# Exploring an antibody interface with a DUF4258 protein

The target is a DUF4258 domain-containing protein from Candidatus Daviesbacteria, possibly just one domain of it.

Target sequence: MKIVFTDHLLTRLKQRKISRNIVKEIFNQSLENYWDNLRNRHIVIGEVLYQGKYRKVMVAYDIIEKRIEAVTIHPITETEIKHRLQSGRWNYEKSKRKES

Starting antibody Fv, numbered sequentially along each chain: VH: EVQLVESGPALVKPTQTLTLTCSFSGFSVSTSPVVLSWIRQPPGKALEWLALIRFNEYTEYITYSSSLKTRLTISKDTSKSQVVLTMTNMDPVDTATYYCARREESDTETNPALDLWGRGTLVTVSS VL: QPVLTQPPSASGTPGQRVTISCSGSSSNIGNVLISWYQQVPGTAPKLLIYGNDERPSGVPDRFSGSKSATSASLAISGLQSEDEADYYCAALARGNAPTWVFGGGTKLTVL

The two are predicted to dock like this:
């Protein structure tokens, strides 16, 4: 499935000095997947090198006409993920990646 | 306390399938992932990574050594607090001590390191 | 996937400083984090250094790690007889399917 970057995502990548390849790496990993009930978007999480350390980094995206539109990207902590699950904002979702 | 214990047969014949179990205790499976690897070490030789499973209550992610991928299967049984490795078509060169090891976890960052190891279990493959 | 190369052996006398190298083959290791493991003969490996240069609780500060774009080093200062062991570097290689890679190990002898 083709991945398209929104203008908002491109701005975030520049602000946070994240390469476009990191977005691709996160989608390839697809380690954790959630549905955001507040924003009505898919969330994918990968573990990637960010500012010299491996961090969980999330990408929020939409699926439109068999393509992925990546909307925003930022690091996220375990505490933040737990809070979103406990509040009901996020629900678990199956990975779209086949296991290797 | 937090522990990993490997179990399985001490002796396997060539061509047989090896099944190893890593029993874990002292930590719970929640939204924070559990990341466990199998590593082996032939007598007097170096450590060789075999497989990794990353899982929580609802998700899992699995990777295998590329050279052994066709012979390996890793799975979890969270109800028994176990991870299972199956290795097909065993050969005398597969004689090794087999270890289960866990990745260190942090709230803010993931430093890929194996902070907790089981004691290992020796598997001998002989004709 | 990178191959991690270590010298097969190293030696020193008590009180000396010893370094053990870990170099990538032809590939750049600047984008991975290196960890080091100590293995006393007959026992399981123990984490000694993670994140290139960080020590877990309980590891003496005479053990230190460093890394450049092409190599990593473990340094042991004030060498003691109990430091006689095998030492392994490792990395989680990046790519489509992240995999662990171990160095070949270095046998440290304390003379």
């Amino acid at each position: 499935m083709k991945i398209v970057f929104t203008d908002h995502l491109l701005t975030r990548l520049k602000q946070r000095k994240i390469s476009r390849n990191i977005v691709k790496e996160i989608f390839n990993q697809s380690l954790e997947n959630y549905w955001d009930n507040l924003r009505n978007r898919h969330i994918v999480i990968g573990e990637v090198l960010y500012q010299g350390k491996y961090r969980k980094v999330m990408v929020a995206y939409d699926i439109i006409e068999k393509r992925i539109e990546a909307v925003t990207i930022h690091p996220i902590t375990e505490t933040e993920i737990k809070h979103r699950l406990q509040s009901g904002r996020w629900n678990y979702e199956k990975s779209k990646r086949k296991e290797s | 306390e937090v522990q990993l214990v490997e179990s399985g047969p001490a002796l396997v014949k060539p061509t047989q399938t090896l099944t190893l179990t890593c029993s874990f205790s002292g930590f719970s499976v929640s939204t924070s992932p559990v990341v466990l690897s199998w590593i082996r070490q032939p007598p007097g030789k170096a450590l060789e990574w075999l497989a990794l499973i990353r899982f929580n209550e609802y998700t899992e992610y699995i990777t295998y050594s590329s050279s052994l991928k066709t012979r390996l299967t890793i799975s979890k049984d969270t109800s028994k607090s176990q991870v299972v490795l199956t290795m097909t078509n065993m050969d005398p060169v597969d004689t090794a001590t087999y270890y289960c090891a866990r990745r260190e976890e942090s709230d803010t960052e993931t430093n890929p390191a194996l902070d907790l190891w089981g004691r290992g279990t020796l598997v001998t493959v002989s004709s | 996937q990178p191959v991690l190369t270590q010298p097969p052996s190293a030696s020193g006398t008590p009180g000396q400083r010893v370094t053990i190298s870990c170099s990538g083959s032809s590939s750049n290791i600047g984008n991975v984090l290196i960890s080091w493991y100590q293995q006393v003969p007959g026992t399981a490996p123990k984490l000694l250094i993670y994140g290139n240069d960080e020590r877990p609780s309980g590891v003496p500060d005479r053990f230190s790690g460093s890394k450049s774009a092409t190599s990593a080093s473990l340094a042991i200062s004030g060498l003691q007889s109990e430091d006689e062991a095998d030492y392994y570097c490792a990395a989680l290689a990046r790519g489509n399917a992240p995999t662990w890679v171990f160095g070949g190990g270095t046998k440290l002898t304390v003379l």

Every structure and outcome here is computed, and none has been checked by experiment.

## 1. What do heavy-chain S30P and light-chain V32T and R94Q do?

Light-chain Arg94 forms a salt bridge with target Glu25 and rests against target Tyr54, which light-chain Val32 grazes. Heavy-chain Ser30 has no lasting contact.

The calculation favors this mutant, so it becomes the template for further swaps. None of the new residues touches the target consistently, leaving the gain unexplained.

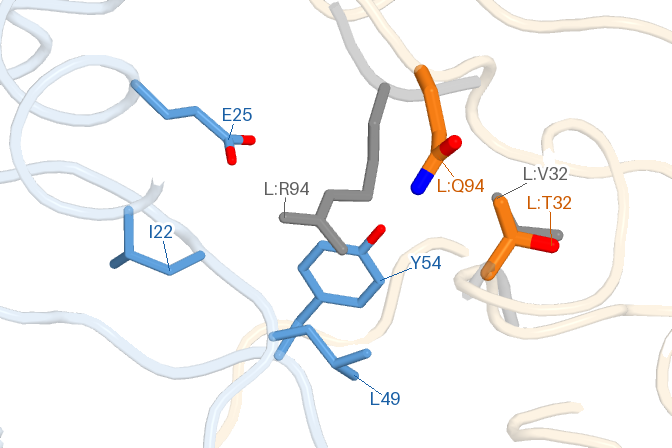
Light-chain R94Q and V32T near target Ile22, Glu25, Leu49 and Tyr54, with old side chains gray, new ones orange and target residues blue. Throughout, dashed lines are the polar contacts of just the one model drawn; the text goes by what most predictions agree on, which may be fewer bonds.

## 2. How do heavy-chain Y58T and D107E fare?

Heavy-chain Tyr58 lies against target Tyr92, while heavy-chain Asp107, in CDR-H3, hydrogen-bonds to target Glu78 and Thr79.

The pair is strongly disfavored by the calculation, and no reliable pose emerges. Glutamate's extra length or the lost aromatic ring could be responsible.

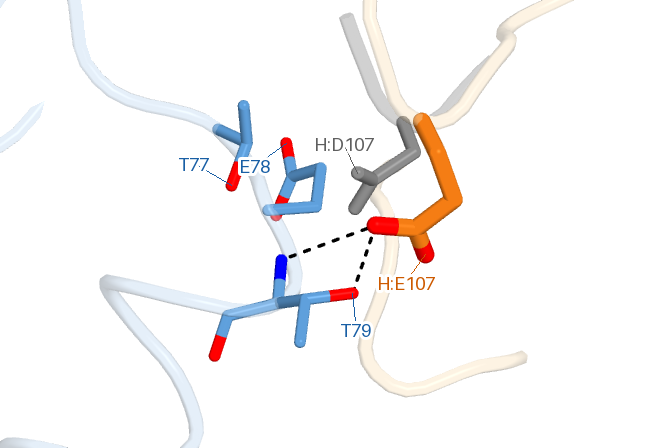
Heavy-chain D107E beside target Thr77, Glu78 and Thr79.

## 3. What about heavy-chain D107K with light-chain N31G and L92I?

Heavy-chain Asp107 bonds to target Glu78 and Thr79. Light-chain Asn31 and Leu92 brush target Tyr54, with the asparagine also skimming target Leu49.

By the model, this mutant is far less likely to bind, and its placement is uncertain. Lysine cannot accept hydrogen bonds as aspartate does, which may contribute.

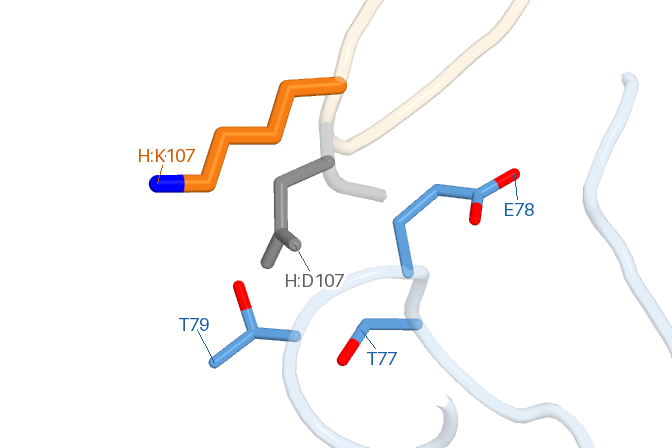
Heavy-chain D107K with target Thr77, Glu78 and Thr79.

## 4. What follows from heavy-chain D115A and light-chain L33G and P98R?

Of the original three residues, only light-chain Leu33 holds a contact, against target Tyr54.

The swaps are predicted to stabilize the complex and join the template. Light-chain Arg98, in CDR-L3, reaches target Gln29 and Leu31 and forms a salt bridge with target Glu47. That charge pairing may outweigh the reduced packing at light-chain Gly33 and hydrogen bonds lost elsewhere.

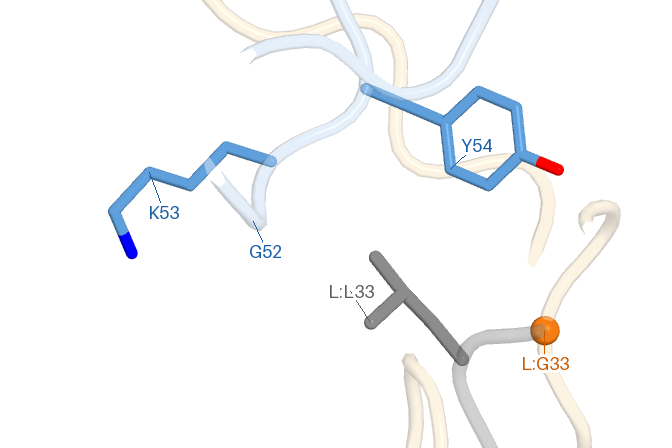
Light-chain L33G near target Gly52, Lys53 and Tyr54.

## 5. Where do heavy-chain P33D, Y58L and D107N lead?

In the heavy chain, Pro33 meets target Lys56, Tyr58 grazes target Leu85 and Tyr92, and Asp107 bonds to target Glu78 and Thr79.

Together the swaps are predicted to destabilize the complex severely, although heavy-chain Asn107 keeps the hydrogen bonds. Heavy-chain Asp33 pairs with target Lys56 but sits near target Glu32 and Glu78, suggesting charge repulsion as one cause.

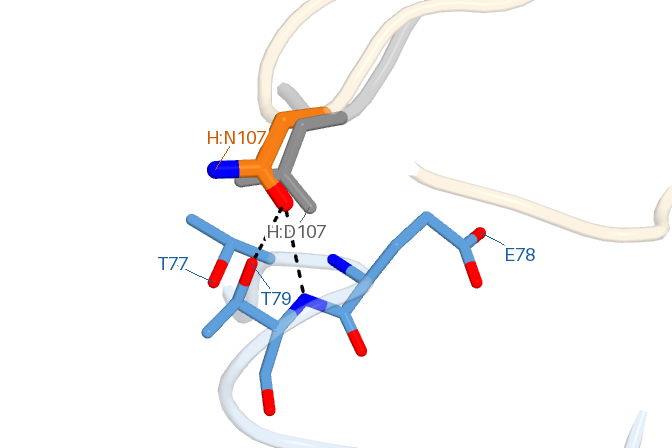
Heavy-chain D107N beside target Thr77, Glu78 and Thr79.

## 6. What happens with heavy-chain Y58I and light-chain T32R?

Heavy-chain Tyr58 lightly contacts target Leu85 and Tyr92, and the backbone of light-chain Thr32 hydrogen-bonds to target Tyr54.

Binding becomes much less likely by the model, with no dependable pose to explain why. Each replacement of heavy-chain Tyr58 has fared badly, though always alongside other swaps.

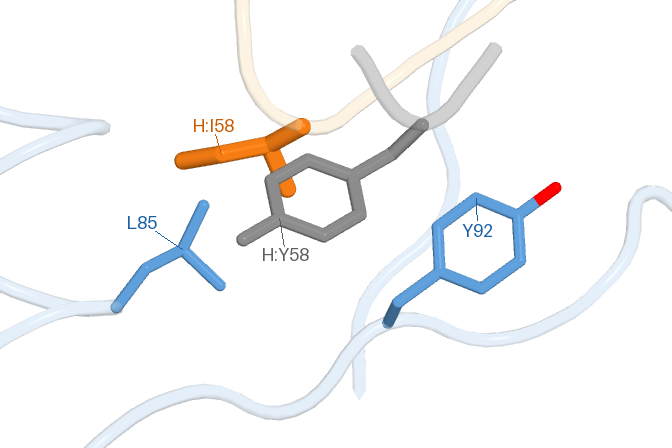
Heavy-chain Y58I near target Leu85 and Tyr92.

## 7. How do heavy-chain T110D and light-chain A97V play out?

Heavy-chain Thr110 nestles against target Glu47 and Arg55 and bonds backbone to backbone with target Tyr54. Light-chain Ala97 has no regular partner.

The calculation heavily disfavors this mutant and cannot place it reliably. A carboxylate next to target Glu47 would plausibly be repelled.

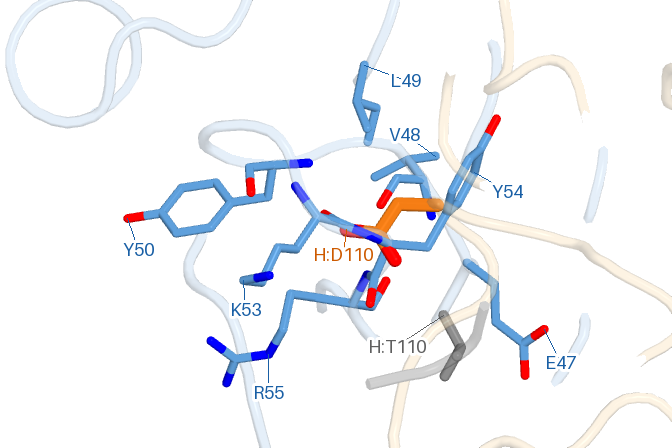
Heavy-chain T110D laid onto the template's pose, among target Glu47, Val48, Leu49, Tyr50, Lys53, Tyr54 and Arg55.

## 8. What comes of heavy-chain T59S and N111S?

Heavy-chain Thr59 leans on target Tyr92, and heavy-chain Asn111 just reaches target Tyr54.

This mutant is more likely to bind, by the model, and takes over as the template. Both serines make only glancing contacts, and heavy-chain Glu109 loses its salt bridge to target Lys53, so the contacts do not account for the improvement.

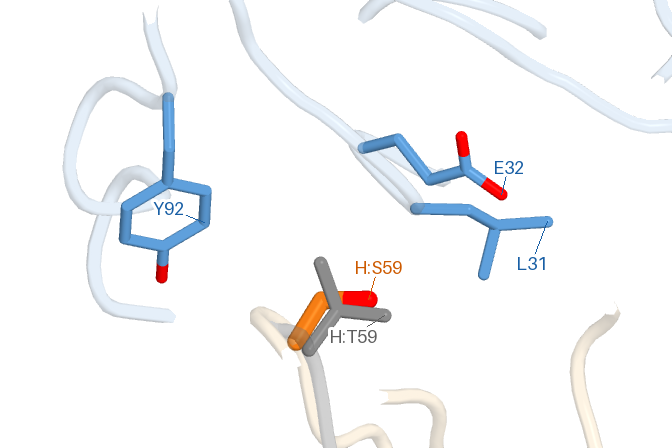
Heavy-chain T59S with target Leu31, Glu32 and Tyr92.

## 9. What if heavy-chain T110I accompanies light-chain G33L and R98P?

Heavy-chain Thr110 touches target Glu47 and bonds to the backbones of target Tyr54 and Arg55. Light-chain Gly33 bonds to target Tyr54, and light-chain Arg98 contacts target Gln29.

The combination is disfavored by the calculation. Heavy-chain Ile110 and light-chain Leu33 both add packing around target Tyr54, but light-chain Pro98 makes no lasting contact. Losing the arginine may cost more than the packing returns.

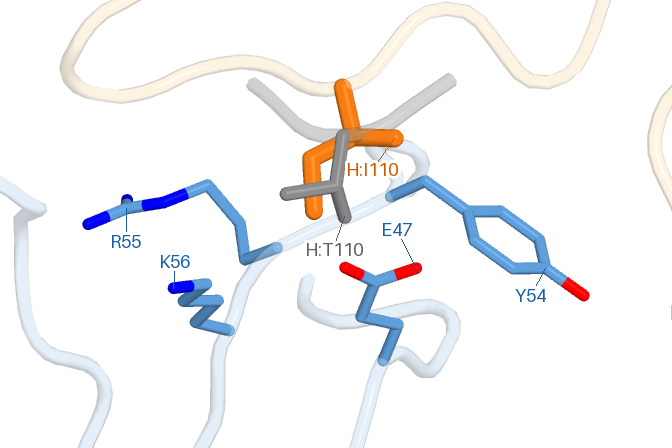
Heavy-chain T110I among target Glu47, Tyr54, Arg55 and Lys56.

## 10. What about heavy-chain T110V with light-chain G33H?

Heavy-chain Thr110 again starts beside target Glu47, and both it and light-chain Gly33 bond to target Tyr54 through their backbones.

These swaps are predicted to stabilize the complex and enter the template. Heavy-chain Val110 keeps that backbone bond while fitting against target Glu47, Tyr54 and Arg55. Light-chain His33 covers target Leu49 and Tyr54 and bonds to the backbone of target Gly52. A closer fit around the tyrosine probably helps, though either swap could be responsible.

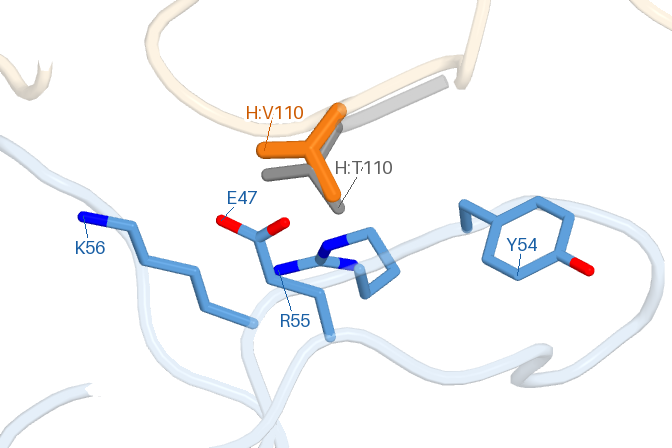
Heavy-chain T110V among target Glu47, Tyr54, Arg55 and Lys56.

## 11. What do heavy-chain R54S and light-chain N96S change?

Heavy-chain Arg54, in CDR-H2, lies against target Leu31 and forms salt bridges with target Glu32 and Glu47, near the like-charged target Lys56. Light-chain Asn96 skims target Asn28.

The model makes this mutant far less likely to bind. Heavy-chain Ser54 retains only a faint contact with target Leu31, while light-chain Ser96 stays peripheral. The missing salt bridges are the likeliest cause.

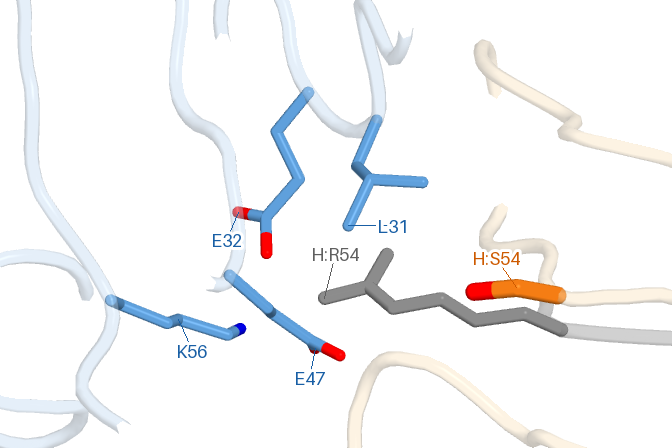
Heavy-chain R54S near target Leu31, Glu32, Glu47 and Lys56.

## 12. How do heavy-chain S32A, Y61H and T108V fare?

In the heavy chain, Ser32 brushes target Glu78, Tyr61 rests on target Leu31, and Thr108 meets target Thr77 while its backbone bonds to target Arg55.

Predicted stability is essentially unchanged, so the template stays. Heavy-chain Ala32 settles against target Glu78, heavy-chain His61 adds a bond to the backbone of target Ser30, and heavy-chain Val108 shifts its packing to target Arg55. These small changes may balance out.

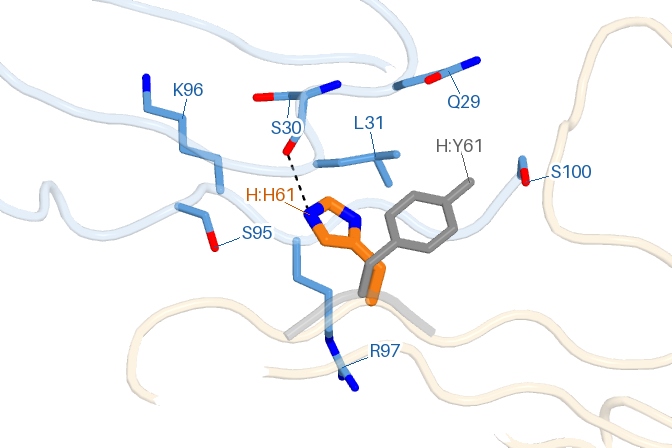
Heavy-chain Y61H with target Gln29, Ser30, Leu31 and Arg97.

## 13. What happens with heavy-chain R103K and S111V?

Heavy-chain Arg103 forms a salt bridge with target Glu47, and heavy-chain Ser111 grazes target Tyr54.

A large destabilization is predicted. The lysine preserves the salt bridge, but the pose moves and contacts with target Leu31 and Tyr54 disappear. Arginine's shape or serine's small size may help position CDR-H3.

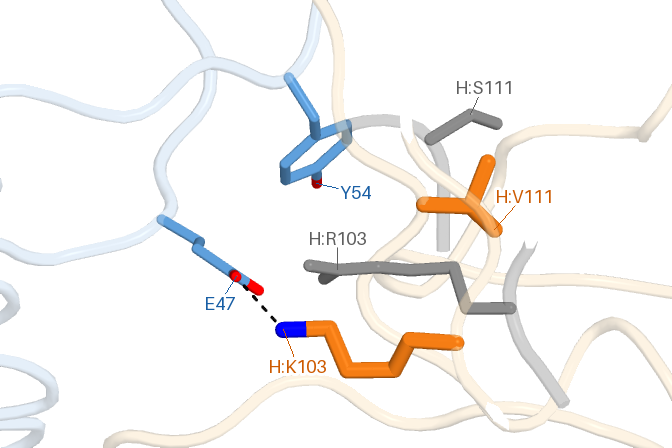
Heavy-chain R103K and S111V beside target Glu47 and Tyr54.

## 14. Where do heavy-chain Y61S and T108I lead?

Heavy-chain Tyr61 sits against target Leu31, and heavy-chain Thr108 against target Thr77.

The calculation disfavors this pair. The isoleucine packs toward target Arg55, as valine did, while the serine hardly reaches target Leu31. Since the mutant with histidine there held level, losing the ring is a reasonable suspect.

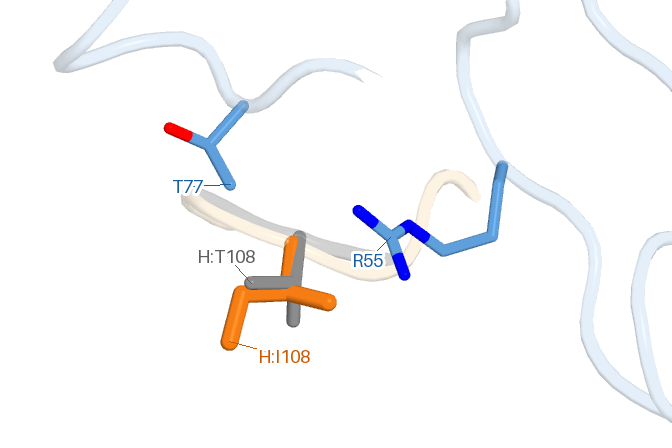
Heavy-chain T108I with target Arg55 and Thr77.

## 15. What comes of heavy-chain R54I and D107H with light-chain T32W?

Heavy-chain Arg54 pairs with target Glu32 and Glu47, heavy-chain Asp107 bonds to target Glu78 and Thr79, and light-chain Thr32 bonds to target Tyr54.

By the model, binding is much less likely, and no trustworthy pose remains. Disturbing these polar contacts together probably removes too much support.

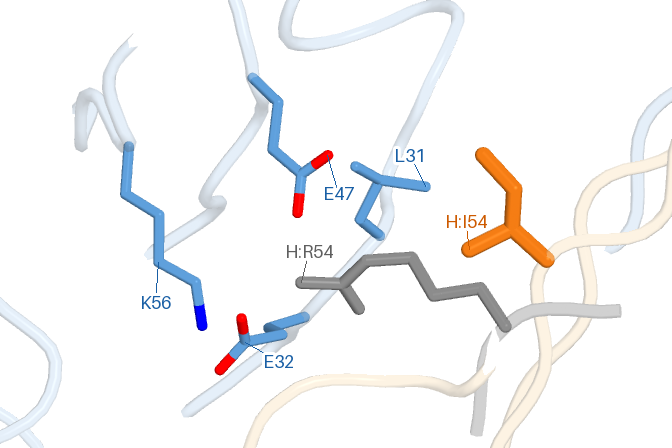
Heavy-chain R54I near target Leu31, Glu32, Glu47 and Lys56.

## 16. What if heavy-chain R54Y and V110T join light-chain R98P?

Both binder arginines form salt bridges with target Glu47, and the heavy-chain one also pairs with target Glu32. Heavy-chain Val110 contacts target Glu47, Tyr54 and Arg55.

This mutant is sharply disfavored by the calculation. The new tyrosine hydrogen-bonds to target Glu32 and Lys56, but the arginines' salt bridges are gone and the threonine packs less widely. Neutral hydrogen bonds seem a poor substitute for positive charge here.

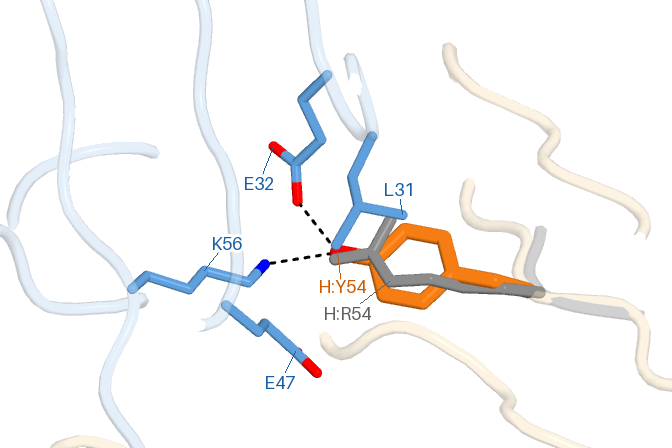
Heavy-chain R54Y near target Leu31, Glu32, Glu47 and Lys56.

## 17. How do heavy-chain E109Y and P112A play out?

Heavy-chain Glu109 lies along target Lys53, and heavy-chain Pro112 against target Tyr54.

The mutant is about as likely to bind as the template, by the model, and is not carried forward. Both contacts survive, which may explain the tolerance. The tyrosine also reaches target Arg55, while heavy-chain Thr31 loses target Lys82.

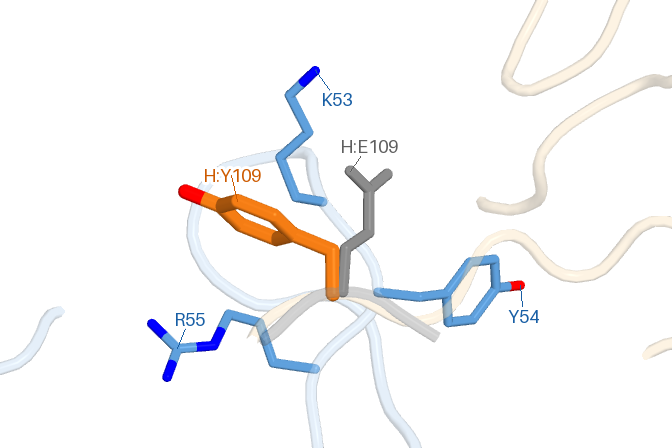
Heavy-chain E109Y beside target Lys53, Tyr54 and Arg55.

## 18. What do heavy-chain T108D and E109Y do together?

Heavy-chain Thr108 touches target Thr77 and bonds through its backbone to target Arg55. Heavy-chain Glu109 contacts target Lys53.

The swaps are predicted to destabilize the complex. The tyrosine behaves as before, pointing to the aspartate, which keeps the backbone bond but loses the packing. Valine also gave up target Thr77 in a mutant that held level, so the added charge or lack of replacement packing may matter.

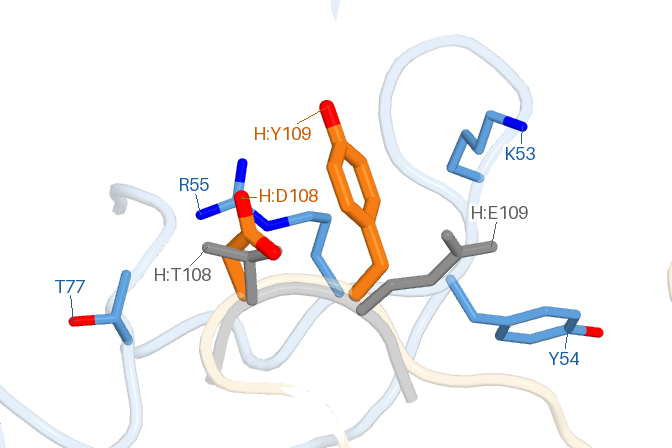
Heavy-chain T108D and E109Y with target Lys53, Tyr54, Arg55 and Thr77.

## What this target wants from a binder

The best design is mutant 10, which the calculation strongly favors over the start and models with a confident interface. It carries heavy-chain S30P, T59S, T110V, N111S and D115A, plus light-chain V32T, L33H, R94Q and P98R.

Final sequence: VH: EVQLVESGPALVKPTQTLTLTCSFSGFSVPTSPVVLSWIRQPPGKALEWLALIRFNEYSEYITYSSSLKTRLTISKDTSKSQVVLTMTNMDPVDTATYYCARREESDTEVSPALALWGRGTLVTVSS VL: QPVLTQPPSASGTPGQRVTISCSGSSSNIGNTHISWYQQVPGTAPKLLIYGNDERPSGVPDRFSGSKSATSASLAISGLQSEDEADYYCAALAQGNARTWVFGGGTKLTVL

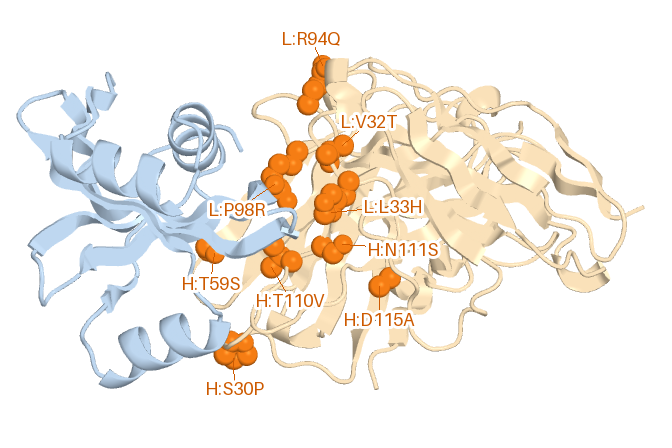
The whole final complex, with the target pale blue, the binder pale orange and side chains that differ from the start as orange spheres.

The predictions favor arginines at heavy-chain 54 and 103 and light-chain 98, facing the acidic patch of target Glu32 and Glu47. Around target Tyr54, they favor a compact hydrophobic valine at heavy-chain 110, with light-chain Thr32 and His33 supplying hydrogen bonds and ring packing. They also favor keeping heavy-chain Asp107 against target Glu78 and Thr79, and rings at heavy-chain 58 and 61 against target Tyr92 and Leu31. Heavy-chain 109 and 112 appear more forgiving.

Disfavored mutants suggest avoiding aspartate at heavy-chain 33, 108 or 110, and any loss of those arginines, possibly even to lysine. Because every mutant combines swaps, each of these preferences remains an inference.